The target was protein phosphatase 1 regulatory subunit 7 from Pseudovibrio denitrificans, possibly a single domain of it, and the starting design was a 73-residue minibinder. All structures and binding effects described here were computed, and none were measured.

Target sequence: MQLNIVNFPFQNLEKIMELKLLERLQLSSRKLIDLNGIENLHNLVELDIANSPKLECLLKLDECKLLESVIFNSCKKISDLSALGALPKLKKAHFIDCGKIKSLEPLVNSNLLEEIIFTGDTIIEDGNISPLTSITQIKKAALAKRRHYTHTADEVIS

Starting design: MKLDFFPTKDTNFKAVNKKTGKEYDVRFDEEDTLYAIIDGKEFVLLPANTDEDYTEPSGILLDGTQFVFKILN

The binder laid a strand along the target's N-terminal strand, with backbone hydrogen bonds from binder P47 and N49 to target V6 and N4. Around this pairing, binder L46 packed against target I5, F8 and P9, while A48 met L3 and I5. Binder F6, T33, V44, I60 and L62 rested on target V6, P9, F10, L3 and K15, respectively. Binder E52 and Y54 reached target Q2, N4 and Q26, and binder E31 and D32 formed salt bridges with target K31 and R30.

## D63L

The D63L swap was predicted to diminish binding. Binder D63 sat in a loop with no lasting target contact, yet the mutant could not be placed confidently on the target. The aspartate may have helped shape its loop, but the contacts gave no explanation.

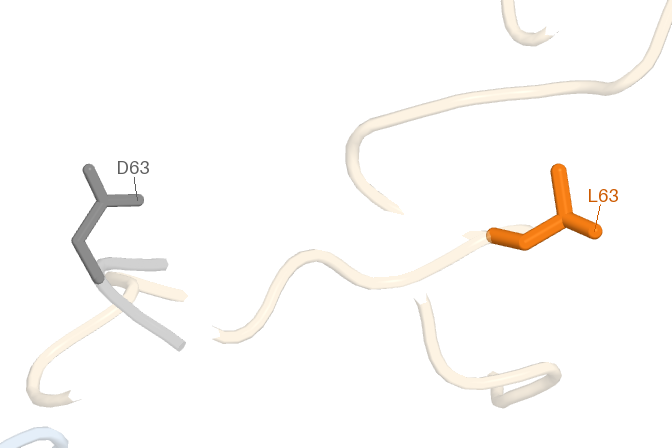
D63L overlaid on the parent's pose, with the old side chain gray, the new one orange and no target residue (blue in the close-ups) near enough to draw. Here and below, any dashes link polar atoms that lie close in one sampled model; the text goes by what most predictions agree on, which may be fewer bonds.

## L62V

L62V left predicted binding about the same. The shorter valine rested against target K15 as leucine had, suggesting that this loop contact did not need the extra reach. The parent sequence was kept.

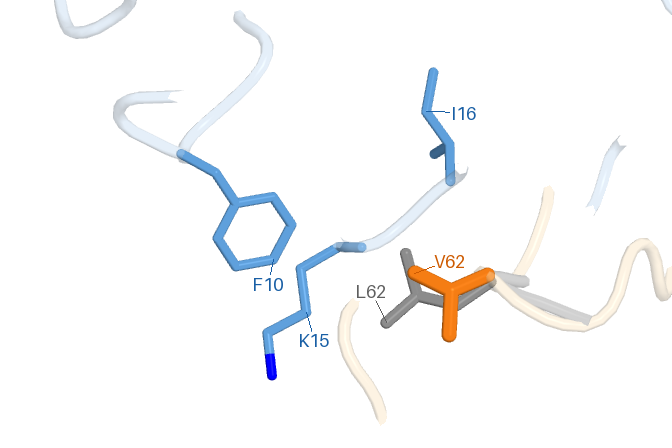
L62V with target F10, K15 and I16.

## L46F and N49S

With L46F and N49S together, the modelled interface deteriorated. Both lay in the binder's pairing strand, where L46 had covered target I5, F8 and P9 and N49 had bonded to the backbone of N4. No reliable pose emerged, and this mutant alone could not separate the swaps.

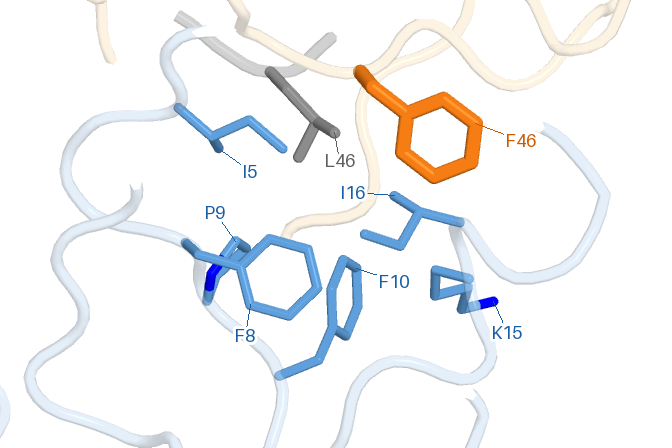
L46F with target I5, F8, P9, F10, K15 and I16.

## L62F

The L62F mutant was predicted to bind worse. Leucine had lain against target K15, whereas the aromatic replacement left the binder's placement uncertain. A rigid ring may have been too bulky there.

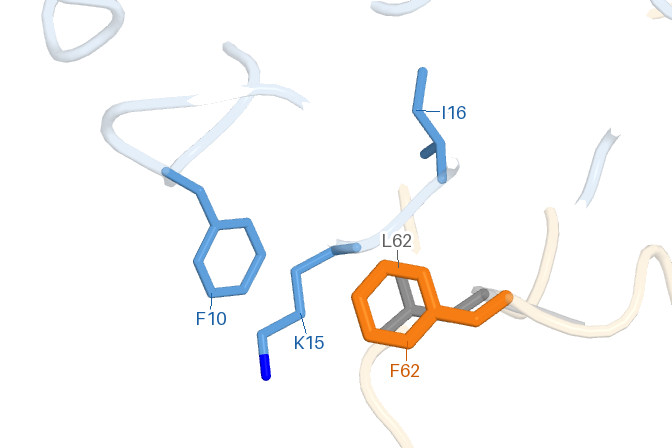
L62F with target F10, K15 and I16.

## L46F

On its own, L46F was expected to reduce affinity, so this swap was harmful even without N49S. The mutant had no dependable pose. The hydrophobic patch of target I5, F8 and P9 probably accommodated leucine more easily than a broad, flat ring.

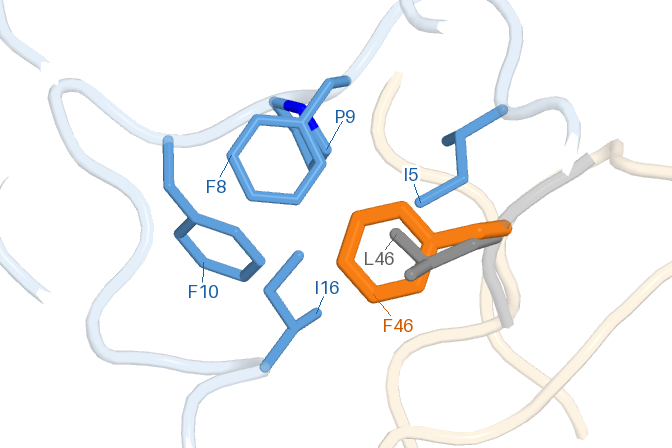
L46F overlaid on the parent's pose, with target I5, F8, P9, F10 and I16.

## L62M

L62M was predicted to destabilize the complex. No trustworthy pose showed whether methionine kept leucine's contact with target K15. Together with the valine and phenylalanine results, this hinted that the site preferred a compact, branched side chain.

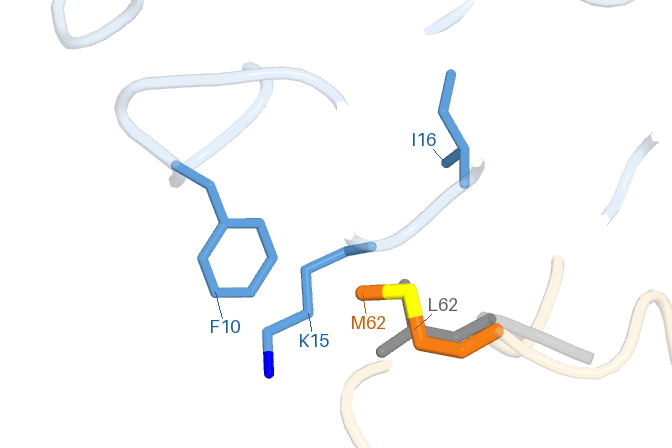
L62M with target F10, K15 and I16.

## L3K and V44R

Combining L3K with V44R was predicted to diminish binding, and the pose became uncertain. Binder L3, in a loop, had only grazed target V6, while V44, in a strand, had packed against target F10. Both swaps replaced a hydrophobic side chain with a long, positive one, and either could have been responsible.

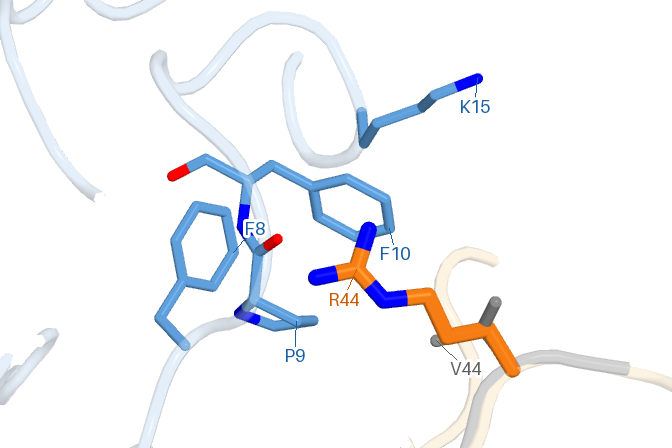
V44R overlaid on the parent's pose, with target F8, P9, F10 and K15.

## P47M

The modelled interface improved with P47M, and this mutant became the parent sequence. The backbone bond to target V6 persisted. Binder N49 added a hydrogen bond to target N4, T50 met target L3, and E31 packed against target K31, although the salt bridge from D32 to target R30 disappeared. Proline restricts the backbone and lacks an amide hydrogen, so replacing it may have let the strands pair more comfortably.

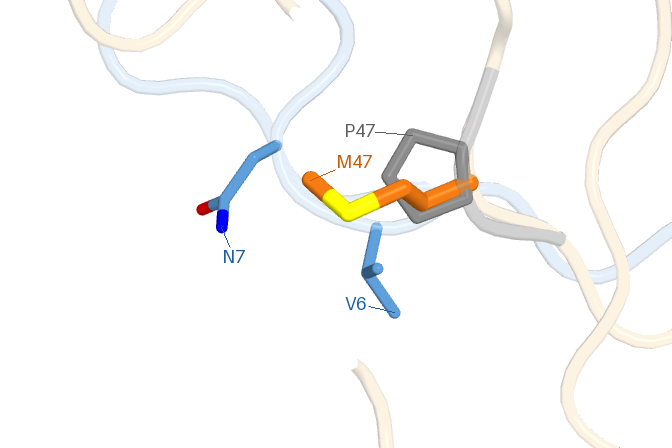
P47M with target V6 and N7.

## V44A and L46E

The mutant carrying V44A and L46E was predicted to bind far worse, with no credible pose. Alanine shortened the side chain that had met target F10, and glutamate brought a charge to target I5, F8 and P9. Burying a carboxylate there would probably be costly, though neither swap was isolated here.

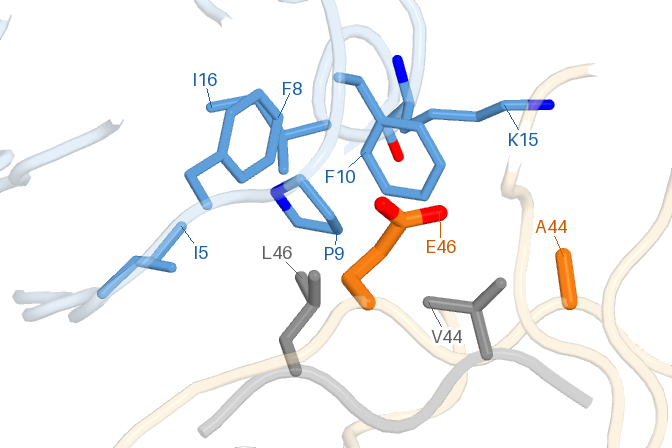
L46E and V44A with target I5, F8, P9, F10, K15 and I16.

## E31Q

E31Q was expected to reduce affinity. From its loop, binder E31 had both packed against target K31 and formed a salt bridge with it, but glutamine hardly reached the lysine. Since the two side chains are similar in size, the negative charge was probably what mattered.

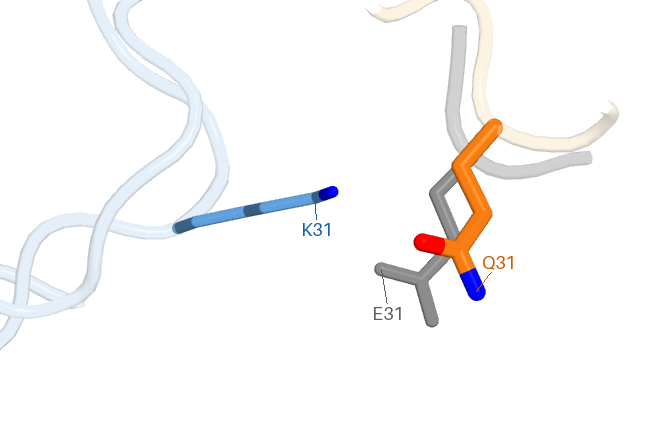
E31Q with target K31.

## V44A

V44A alone was predicted to destabilize the complex. Alanine only brushed target F10, and binder E31 also lost its packing against target K31. A methyl group seemed too small to cover the ring. The setback was smaller than with L46E included, suggesting that the glutamate had done additional harm.

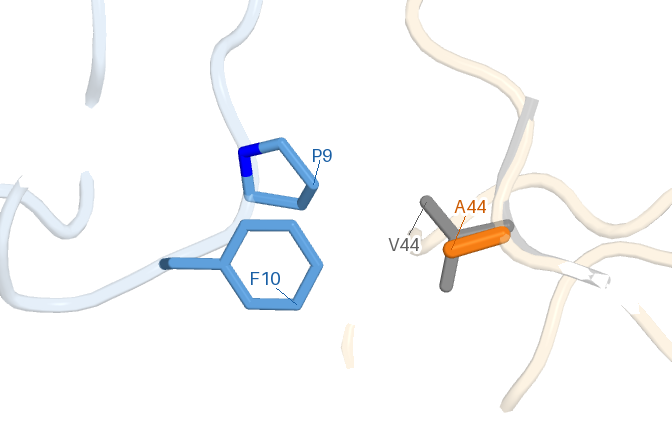
V44A with target P9 and F10.

## L62V with M47 in place

Made in the parent sequence that now carried P47M, L62V was predicted to boost binding and was carried forward. Valine and leucine both packed against target K15, so the contacts did not explain the gain. As the same swap had been neutral earlier, its effect may have depended on the rest of the binder.

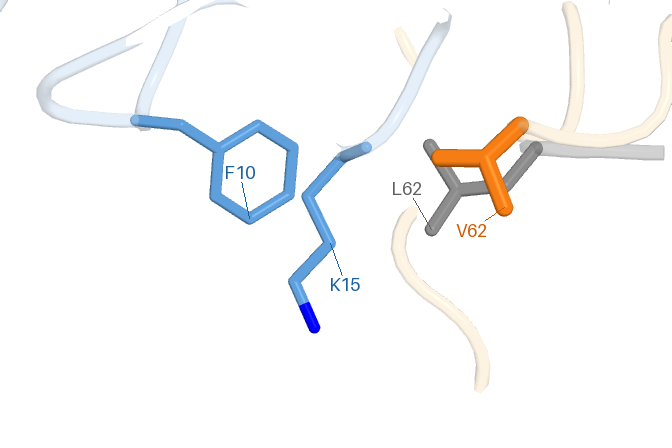
L62V with target F10 and K15.

## T33M and M47V

The modelled interface deteriorated sharply under T33M and M47V. Binder M33 extended threonine's strand contact with target P9 to F10, V47 kept the backbone bond to target V6, and Y54 gained a hydrogen bond to target Q26. However, the E31 salt bridge to target K31 was lost, along with N49's added bond to target N4 and T50's packing on target L3. These losses apparently outweighed the gains, but could not be assigned to either swap.

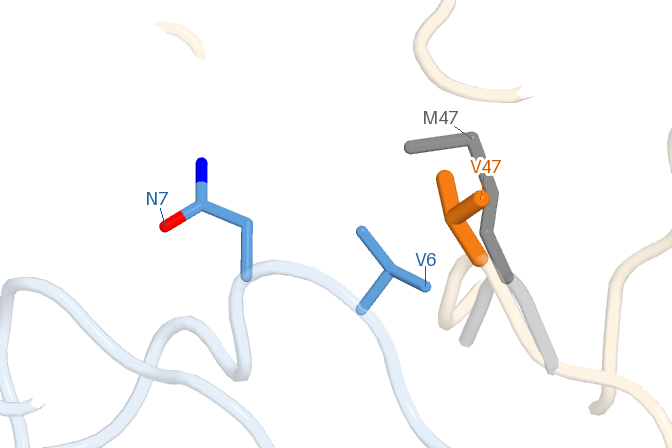
M47V with target V6 and N7.

## A48L

A48L was predicted to diminish binding. In the pairing strand, leucine reached target L3 as well as I5, which alanine had already touched. Binder N49 traded a hydrogen bond to target N4 for packing on N4 and V6, while T50 and D51 lost their contacts with target L3 and Q2. The added bulk may have nudged the neighbouring residues out of position.

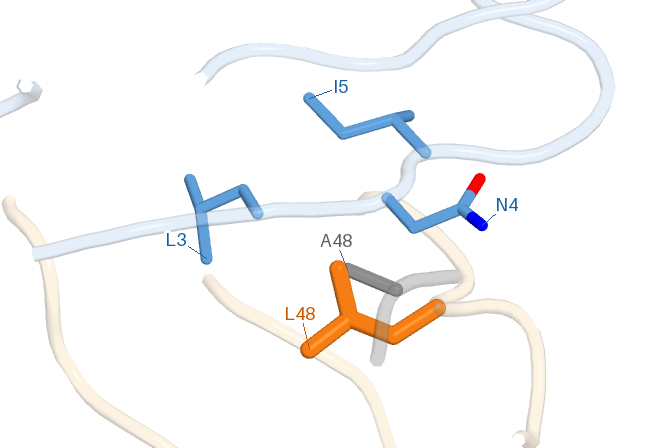
A48L with target L3, N4 and I5.

## F6I and L46I

Together, F6I and L46I were expected to reduce affinity greatly. Binder I6, in a loop, still met target V6, while I46 kept target I5 and F8 but exchanged P9 for F10. Binder T33 gained a hydrogen bond to target K31, yet D51 and E52 lost their backbone bonds to target Q2, and Y54 left target L3. Altered side-chain shape at either site may have shifted the binder.

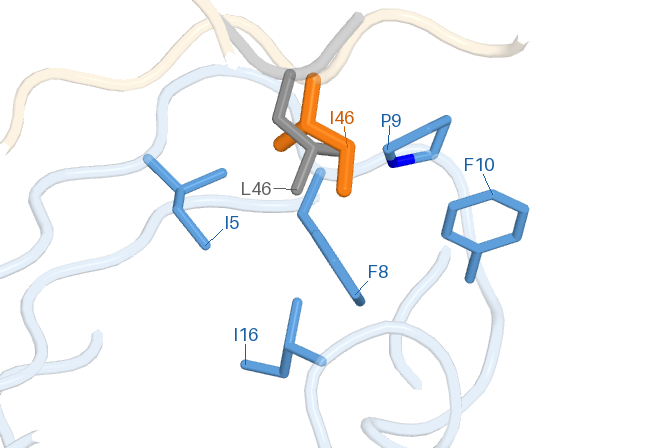
L46I with target I5, F8, P9, F10 and I16.

## E52T

The E52T mutant was predicted to bind worse. Binder E52 had made a backbone hydrogen bond to target Q2, which threonine scarcely touched. Nearby Y54 gained a hydrogen bond to target Q26 but stopped packing on Q2 and L3. Threonine's branching close to the backbone may have reshaped this loop.

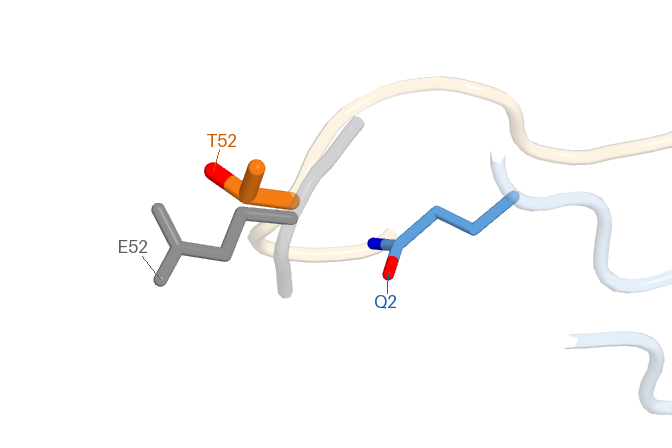
E52T with target Q2.

## F43I and P57A

F43I and P57A jointly were predicted to stabilize the complex, and both entered the parent sequence. Neither the strand position 43 nor the loop position 57 touched the target consistently, before or after, and binder L46 lost its contact with target F8. The contacts did not account for the gain, which may have arisen within the binder's fold from either swap or both.

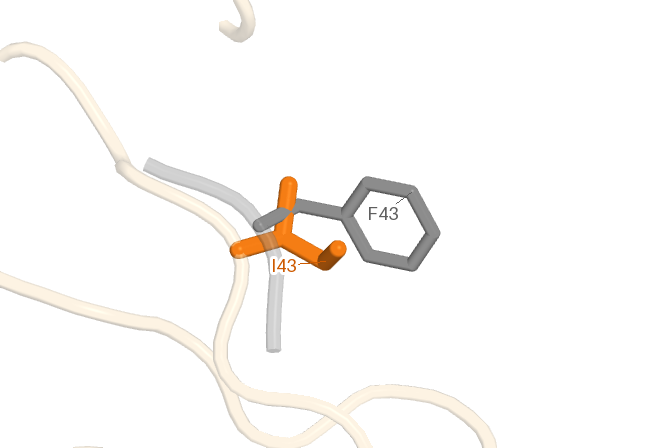
F43I, with no target residue near enough to draw.

## T50L and V62L

The pair T50L and V62L was predicted to diminish binding substantially. Binder loop residue 50 moved from target L3 to M1, while residue 62 stayed against target F10 and K15. Binder L46 regained target F8, but D51 rearranged its bonds to target Q2, and E52 and Y54 lost their contacts with Q2. A disturbed loop and the loss of the favored valine could both have contributed.

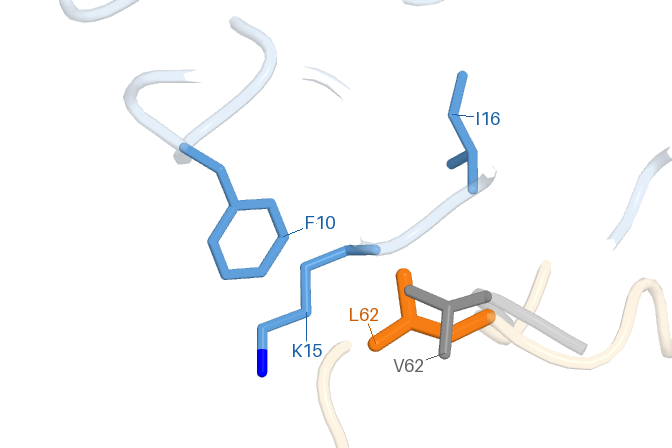
V62L with target F10, K15 and I16.

## The resulting design

The best design carried F43I, P47M, P57A and L62V. It was predicted to bind far better than the starting design, with a confidently modelled interface.

Final sequence: MKLDFFPTKDTNFKAVNKKTGKEYDVRFDEEDTLYAIIDGKEIVLLMANTDEDYTEASGILVDGTQFVFKILN

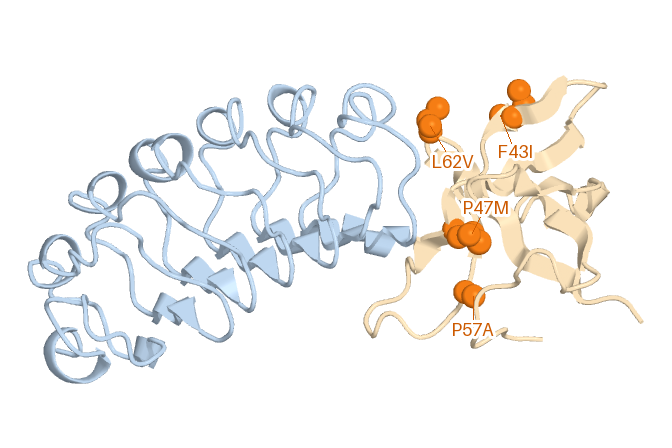
The whole final complex, with the target pale blue, the binder pale orange and the side chains that differ from the start as orange spheres.

## What the target wanted

The predictions favored a binder strand paired with target N4 and V6 through the backbones of residues 49 and 47, with methionine preferred over proline at 47. Beside it, they favored closely fitted hydrophobic side chains: leucine at 46 against target I5 and P9, a small alanine at 48 against I5, valine at 44 against F10, and a compact valine at 62 against F10 and K15.

At the edges, the models preferred a negative charge at binder 31 for target K31 and an undisturbed loop from T50 to Y54 against target Q2 and L3. Away from the interface, they favored keeping D63 and taking I43 and A57 as a pair. The changes to avoid, on these predictions, were extra bulk at 46, 48 or 62, a smaller side chain at 44, threonine at 52, and probably any charge against the hydrophobic patch from target I5 to F10.